Interviewer: The target is a HEPN domain-containing protein from Bacteroidales.

Target sequence: MSMNAEDIKAVVIYRKEKAYVTLREAEDMIATEHWNLAMQRLYYACFYMASALLISAGIKAHTHNGVIGQLGLNYVSKGHLTKEEGRLYSRLLQNRITGDYNDFFDFESEDVLPLIKPVKNLLAHLDDLIKLD

Starting minibinder: QKVSWSNLASEAYKIIYEDDSINMEIFMKAFYSLIAEEGDDDYVSKEEKKELLEEALEETDNEKLKEILEEALENV

Structure prediction before any mutation:
């Protein structure tokens, strides 16, 4: 028994679960009209699922930029994810940076609501790419 | 004098994902090479980093992306 194989599966499953919990947190923030927090939660949901995918594939990425870089290199450029899906991830990452560093920038419902379905679709696609067999 | 490779890559990724004329593989490979750590699958030598950045610089007319690539080349 490889001691890393079972540990890898456990981490992947944990990260997938955390992605969906984080999506539910985003939905809660939407319901209470906390748009900046909702935007942040949408990004982190995608980040956790993308991280789960990379871990499952044995691809190391230690930072936010490492994750988006590896997604670009190994999935978007190779056609496993669409350019539009990569663009969505990139925009979510930039929105997180904007919201974290700019005290005077506030997102509104019109910024957040259109992202919900695309984010759910991206999460489902990333999840489908994860192979634990 | 120390450059933040993470900040340079972040600026570049915004352009790369938004501009359909950008060769994603060339540019993602170049910028990821700057942030990859020793032991990562995509880690490459300093000499190879320079080659990747120079190839990318030749492949774009985007002035902002050129500025980022030139800054990276100067500091790699």
């Amino acid at each position: 028994m490889s001691m890393n194989a079972e540990d890898i599966k456990a981490v992947v499953i944990y990260r997938k679960e955390k992605a969906y919990v984080t999506l539910r947190e985003a939905e809660d923030m939407i319901a209470t009209e906390h748009w900046n927090l909702a935007m942040q939660r949408l990004y982190y949901a995608c980040f956790y699922m993308a991280s789960a995918l990379l871990i499952s594939a044995g691809i190391k990425a230690h930072t936010h930029n490492g994750v988006i870089g590896q997604l670009g290199l190994n999935y978007v450029s190779k056609g496993h994810l669409t350019k539009e899906e990569g663009r969505l991830y990139s925009r979510l990452l930039q929105n997180r940076i904007t919201g974290d560093y700019n005290d005077f920038f506030d997102f509104e419902s019109e910024d957040v609501l259109p992202l919900i379905k695309p984010v759910k679709n991206l999460l489902a696609h990333l999840d489908d790419l994860i192979k634990l067999d | 004098q120390k450059v933040s490779w993470s900040n340079l890559a972040s600026e570049a990724y915004k352009i790369i994902y938004e501009d359909d004329s950008i060769n994603m593989e060339i540019f993602m490979k170049a910028f990821y090479s700057l942030i990859a750590e020793e032991g990562d699958d995509d880690y490459v030598s300093k000499e190879e980093k320079k080659e990747l950045l120079e190839e990318a610089l030749e492949e774009t007319d985007n002035e902002k992306l050129k500025e980022i690539l030139e800054e990276a080349l100067e500091n790699v």

Designer: All structures here are computed, and every statement about binding is a prediction from a modeled interface, not a measurement.

Interviewer: What does Ile16Leu do in the binder's first helix?

Designer: It is predicted to be harmful. Ile16 only grazes the target's Lys83. Leucine adds a backbone hydrogen bond there, but the binder's Tyr17 loses its hydrogen bonds to the target backbone at Ile68 and Gly72, which may cost more.

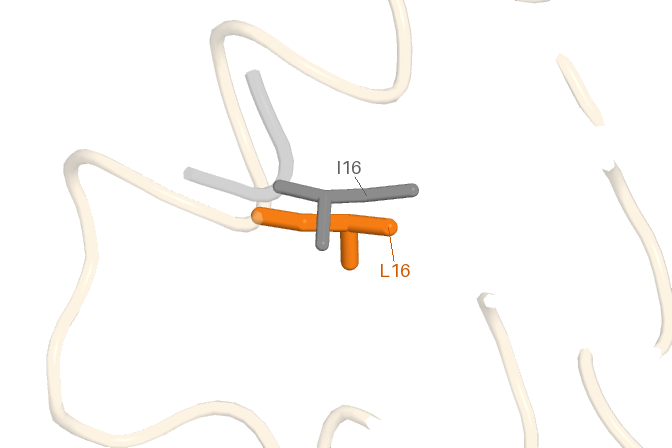
Ile16Leu, with the old side chain gray and the new one orange; target residues, blue in these close-ups, are too distant to appear here. The close-ups each come from a single predicted structure, whose polar contacts are dashed; the text goes by what most predictions agree on, which may be fewer bonds.

Interviewer: And Tyr17Asp, next door?

Designer: A large predicted loss, with no reliable bound arrangement. Besides making those hydrogen bonds, the tyrosine lies against the target's Ile68, Val76, Gly86, Arg87 and Ser90. A short, charged aspartate probably cannot fill that space or reach that backbone.

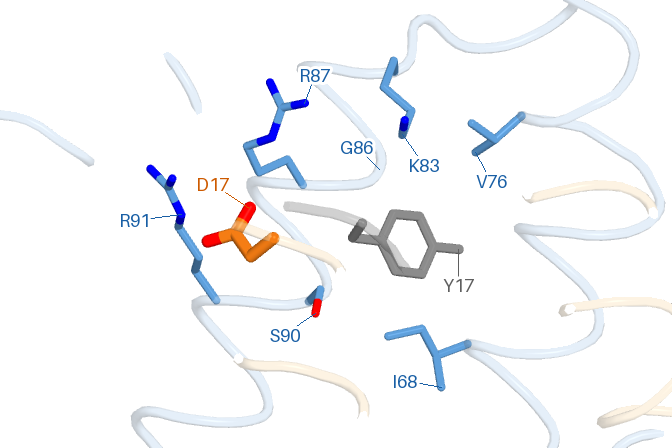
Tyr17Asp, overlaid on the earlier design's pose, with target residues including Ile68, Arg87 and Ser90.

Interviewer: How about Ser10Asn in the first helix?

Designer: Computed binding goes down. Both side chains hydrogen-bond to the target's Gln94, but the binder loses a bond from Ser6 to the target's Asn65, along with Tyr17's bonds to Ile68 and Gly72. The larger amide may nudge the helix out of place.

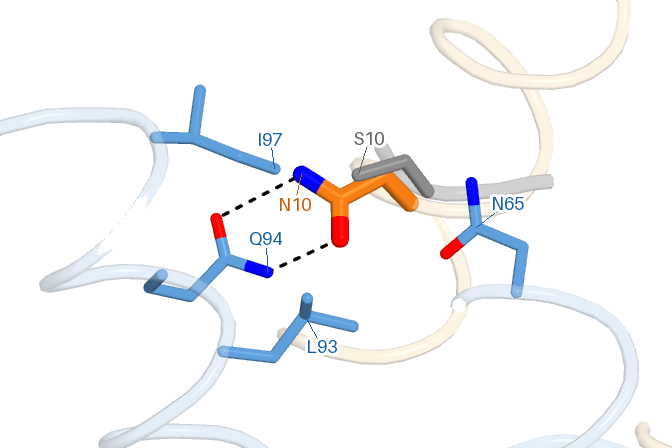
Ser10Asn with the target's Asn65, Leu93, Gln94 and Ile97.

Interviewer: What happens with Ile16Val?

Designer: It is predicted to be harmless, but no gain, so Ile16 stays. Valine makes no lasting target contact, and isoleucine has little to give up.

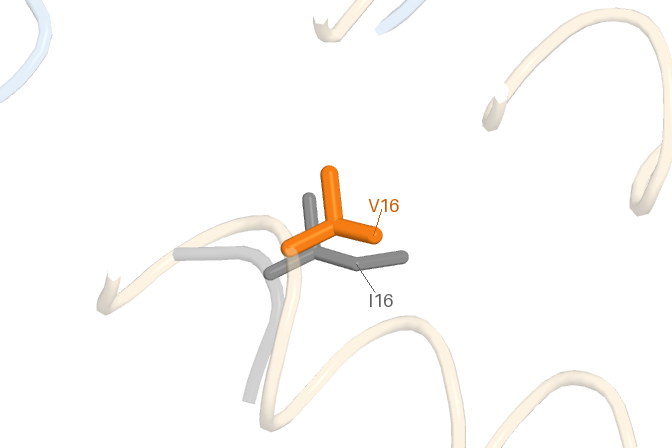
Ile16Val, with no target residue near enough to draw.

Interviewer: The next round pairs Met28Gln, in the second helix, with Asp40His, in a loop.

Designer: Computed binding falls sharply, and no convincing complex emerges. Met28 covers the target's Gly69, Gly72 and Leu73, while Asp40 just brushes its Lys60 and His62. Polar glutamine may suit that nonpolar patch poorly, but either change could be responsible.

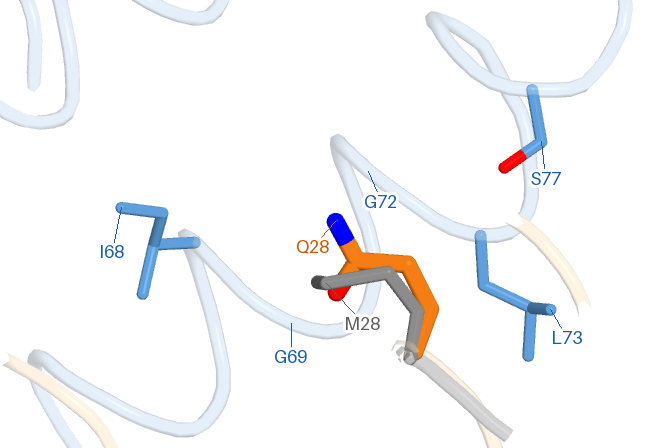
Met28Gln with target residues including Gly69, Gly72 and Leu73.

Interviewer: What about Met24Ile in the second helix?

Designer: The prediction is neutral, and methionine stays. Isoleucine rests against the same target residues, Val76, Ser77 and Lys83. New contacts elsewhere, including the binder's Lys29 against the target's Leu73, may offset some lost by Tyr17.

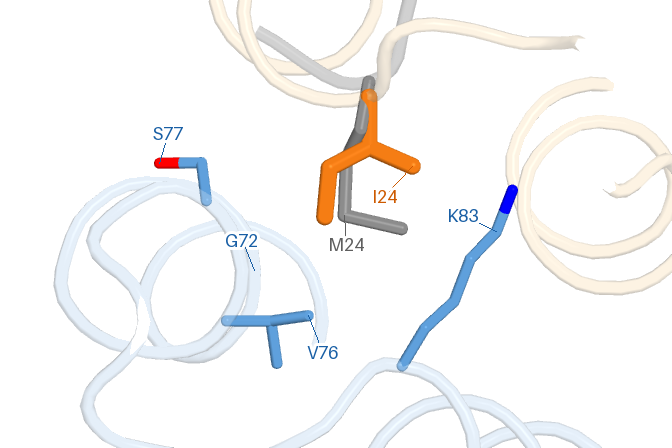
Met24Ile with the target's Gly72, Val76, Ser77 and Lys83.

Interviewer: And Met24Leu?

Designer: That is a predicted loss. Leucine keeps those same partners, so its own contacts don't explain the result. Elsewhere, the binder's Tyr17 lets go of the target's Ile68, and Ser6 loses its backbone bond to Asn65.

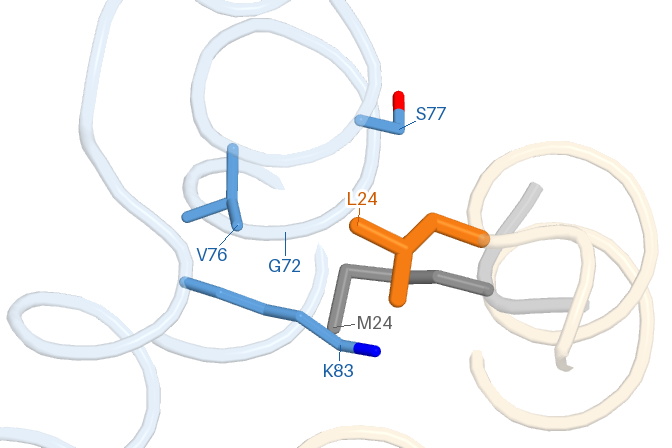
Met24Leu with the target's Gly72, Val76, Ser77 and Lys83.

Interviewer: How do Met24Phe and Met28Ile fare together?

Designer: The pair is predicted to be helpful and gives the best design so far. Phe24 keeps methionine's partners and also reaches the target's Gly72. Ile28 gives up the target's Gly69 but still covers Gly72 and Leu73. Glycine leaves a helix surface open, which may suit these less flexible nonpolar side chains, though neither change can take the credit alone.

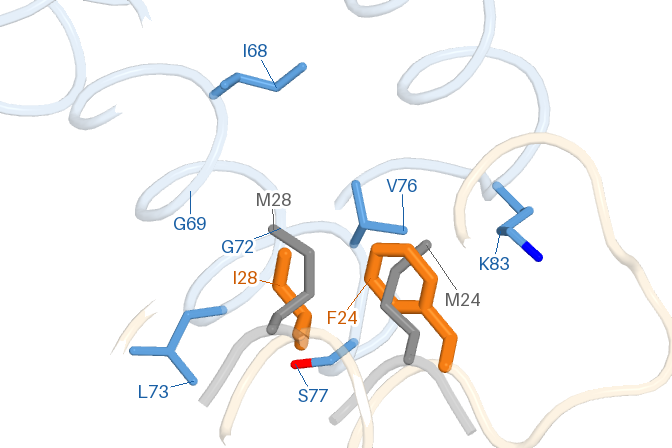
Met24Phe and Met28Ile with target residues including Gly72, Leu73, Val76 and Lys83.

Interviewer: On that design, what does Ser6Glu do in the first helix?

Designer: Computed binding goes up, and the change is kept. Serine bonds only to the target's Asn65. Glutamate retains those bonds and, probably thanks to its length, also touches and hydrogen-bonds to Thr63. The binder's Glu37 and Asp40 gain contacts with the target's His62 too.

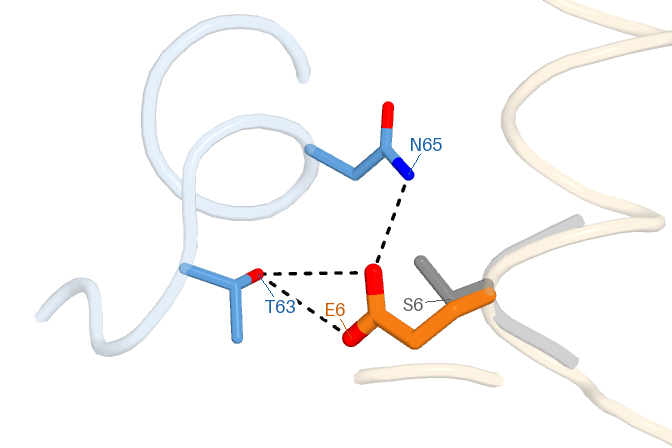
Ser6Glu with the target's Thr63 and Asn65.

Interviewer: Next come Ile35Leu, in the second helix, and Asp40Asn.

Designer: Together they are predicted to be harmful. Leu35 sits against the target's Asn65 just as isoleucine does. Asn40, however, loses aspartate's contact with the target's Lys60 and hydrogen bond to His62. The missing negative charge is a plausible cause, though it isn't isolated.

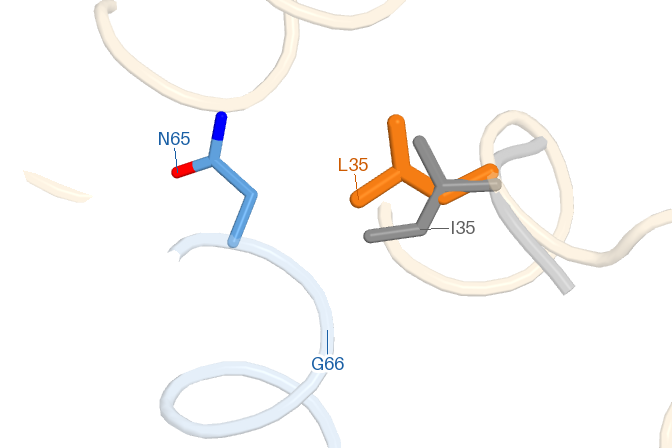
Ile35Leu with the target's Asn65 and Gly66.

Interviewer: What about Tyr13Ser in the first helix?

Designer: Computed binding drops steeply. The ring lies across the target's Asn65, Ile68 and Gly69, whereas serine hardly reaches Ile68 and Ser90, probably leaving a gap. The binder's Glu6 also loses its hold on Thr63.

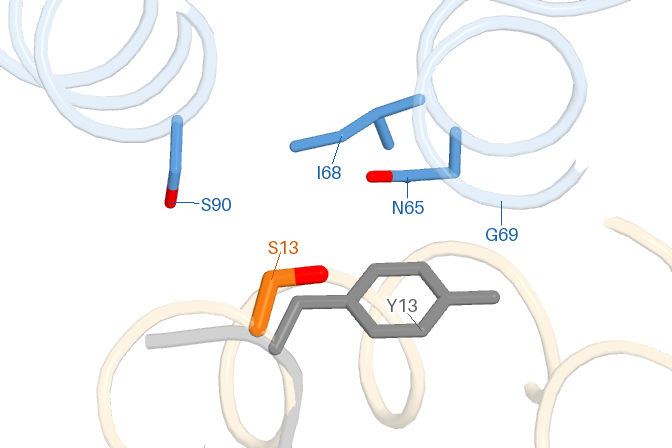
Tyr13Ser with the target's Asn65, Ile68, Gly69 and Ser90.

Interviewer: And Lys29Gly in the second helix?

Designer: A large predicted loss. Lysine leans on the target's Leu73, presumably through its hydrocarbon stem, and glycine gives up nearly all of that contact. Glycine also tends to loosen helices, which might explain why even the binder's distant Glu6 loses hydrogen bonds.

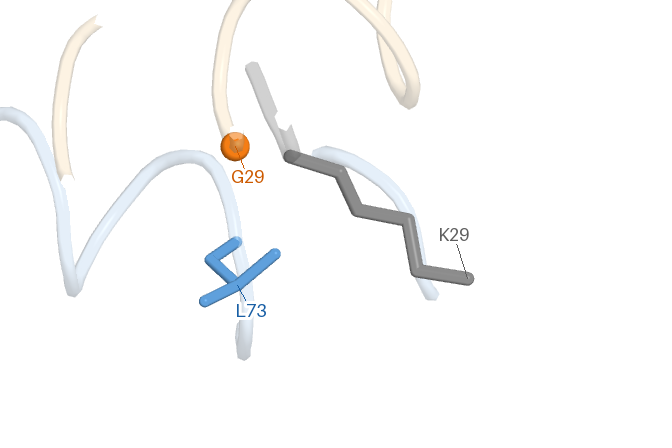
Lys29Gly with the target's Leu73.

Interviewer: How does Tyr13Lys fare?

Designer: It is predicted to be very harmful, with no dependable placement on the target. Lysine has length, but a flexible, charged chain is probably a poor substitute for a flat ring over the target's Ile68 and Gly69.

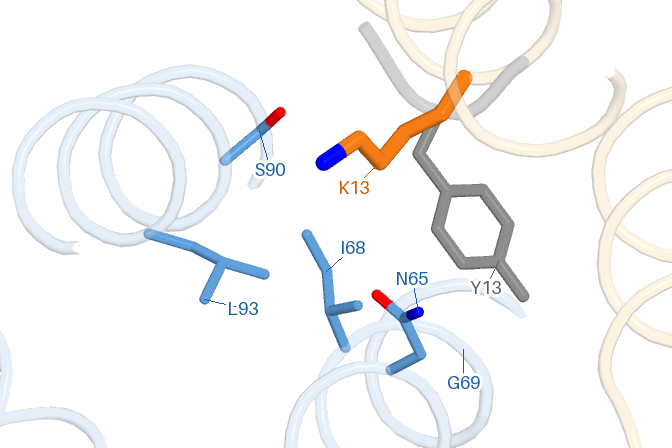
Tyr13Lys with target residues including Asn65, Ile68 and Gly69.

Interviewer: And Tyr13Phe?

Designer: A predicted gain, making this the best design so far. Phenylalanine covers the same target residues, Asn65, Ile68 and Gly69, so the contacts alone don't explain it. Tyrosine's hydroxyl makes no hydrogen bond to the target here, and removing it may avoid burying an unpaired polar group.

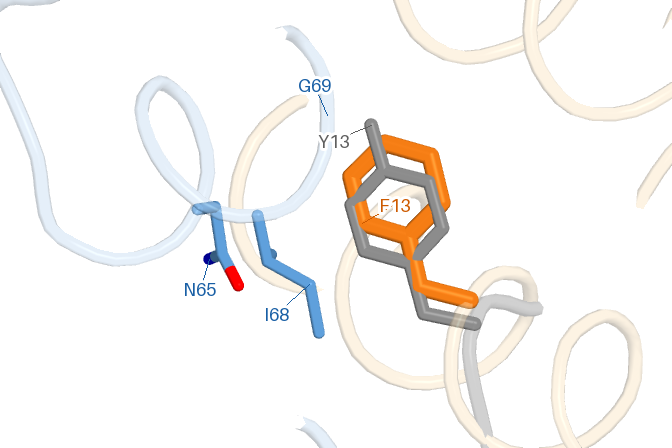
Tyr13Phe with the target's Asn65, Ile68 and Gly69.

Interviewer: What about Tyr32Gln, in the second helix, with Asp42His in the loop?

Designer: Computed binding goes down. Tyr32 and Asp42 both hydrogen-bond to the target's Gln70, and neither replacement does. Gln32 still touches the target's Gly69 and Gln70, and His42 meets Leu73. The lost bonds probably matter, but their shares can't be separated.

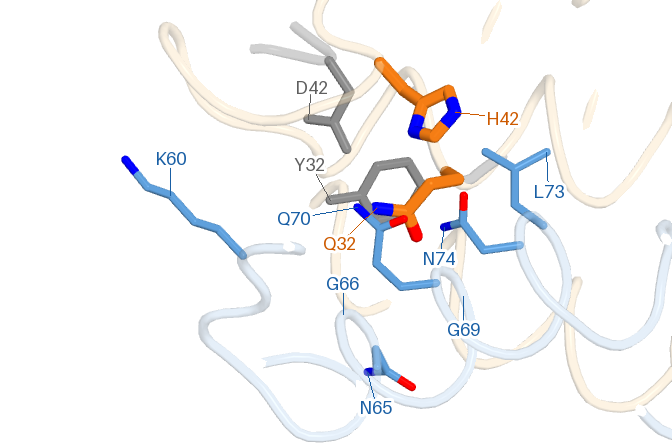
Tyr32Gln and Asp42His with target residues including Gly69, Gln70 and Leu73.

Interviewer: What does Phe24Trp do?

Designer: Computed binding is about unchanged, so phenylalanine stays. Tryptophan keeps the target's Val76 and Lys83 but leaves Gly72 and Ser77. The binder's Asp20 trades its salt bridge to Lys83 for a backbone hydrogen bond. The larger ring seems tolerated, without fitting better.

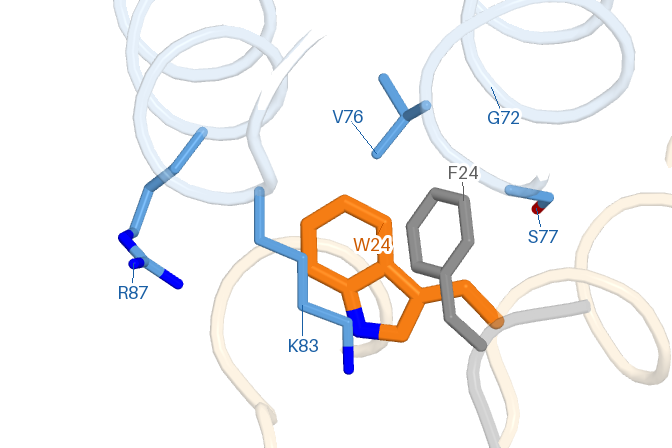
Phe24Trp with target residues including Gly72, Val76, Ser77 and Lys83.

Interviewer: How about Asp20Tyr, in the loop after the first helix, with Tyr32Ser?

Designer: The pair brings a large predicted loss. Asp20 forms salt bridges with the target's Lys83 and Arg87, which uncharged tyrosine merely rests against. Ser32 loses the target's Gln70 and scarcely reaches Gly69. Either loss, or both, could account for the drop.

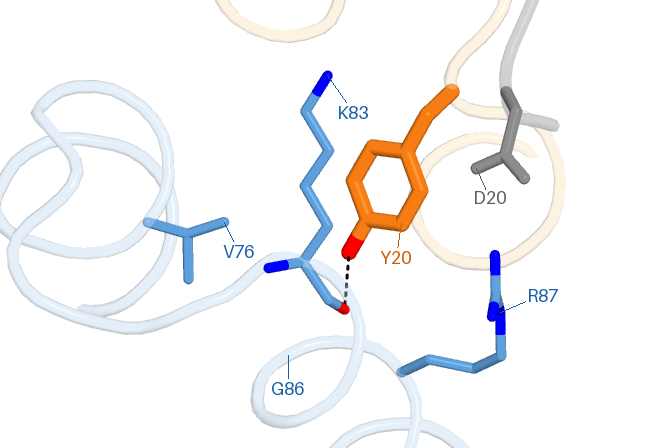
Asp20Tyr with the target's Val76, Lys83, Gly86 and Arg87.

Interviewer: And Ile28Gly?

Designer: Computed binding goes far down. Isoleucine covers the target's Gly72 and Leu73, while glycine only skims Leu73, probably leaving a hollow and weakening the helix. The binder's Glu18 also loses its salt bridge to the target's Arg87.

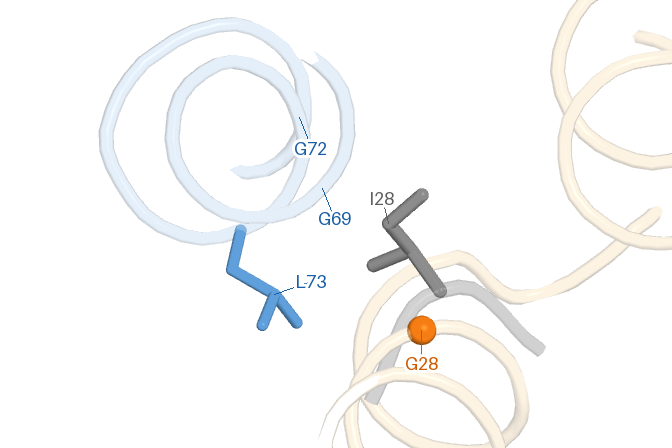
Ile28Gly with the target's Gly69, Gly72 and Leu73.

Interviewer: Where does that leave the design?

Designer: The best design overall carries Ser6Glu, Tyr13Phe, Met24Phe and Met28Ile. It is predicted to bind far better than the starting design, with a confidently modeled interface.

Final sequence: QKVSWENLASEAFKIIYEDDSINFEIFIKAFYSLIAEEGDDDYVSKEEKKELLEEALEETDNEKLKEILEEALENV

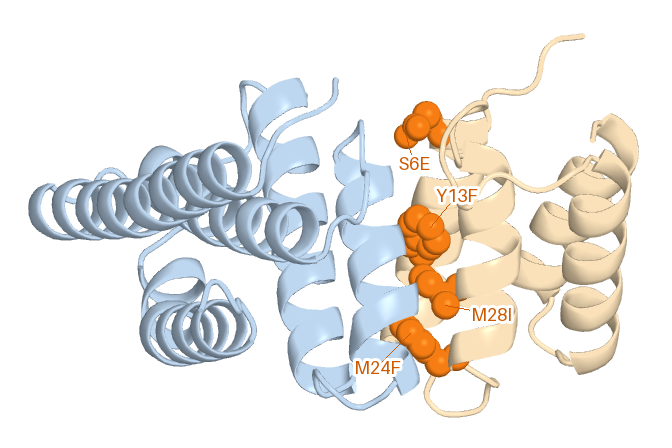
The final complex, with the target pale blue, the binder pale orange and the changed side chains as orange spheres.

Interviewer: What does this target want from a binder?

Designer: The predictions favor close, mostly nonpolar cover for the target helix bearing Ile68, Gly69, Gly72 and Leu73. On the binder, that means an aromatic ring at 13, preferably phenylalanine, and tyrosine at 17, which both packs and hydrogen-bonds to the target backbone. Phe24 and Ile28 are favored as a pair, with Lys29 alongside against the target's Leu73.

Around that core, they favor Glu6 reaching the target's Thr63 and Asn65, and acidic Glu18 and Asp20 facing its basic patch of Lys83, Arg87 and Arg91. Tyr32 and Asp42 bond to the target's Gln70, and Asp40 to its His62, although the evidence for binder positions 20, 32, 40 and 42 comes from paired changes.

They disfavor small or charged replacements for the rings at 13 and 17, glycine at 28 or 29, and asparagine for Ser10. Even a mild swap, such as leucine at 16 or 24, can lower computed binding, possibly by unsettling Tyr17.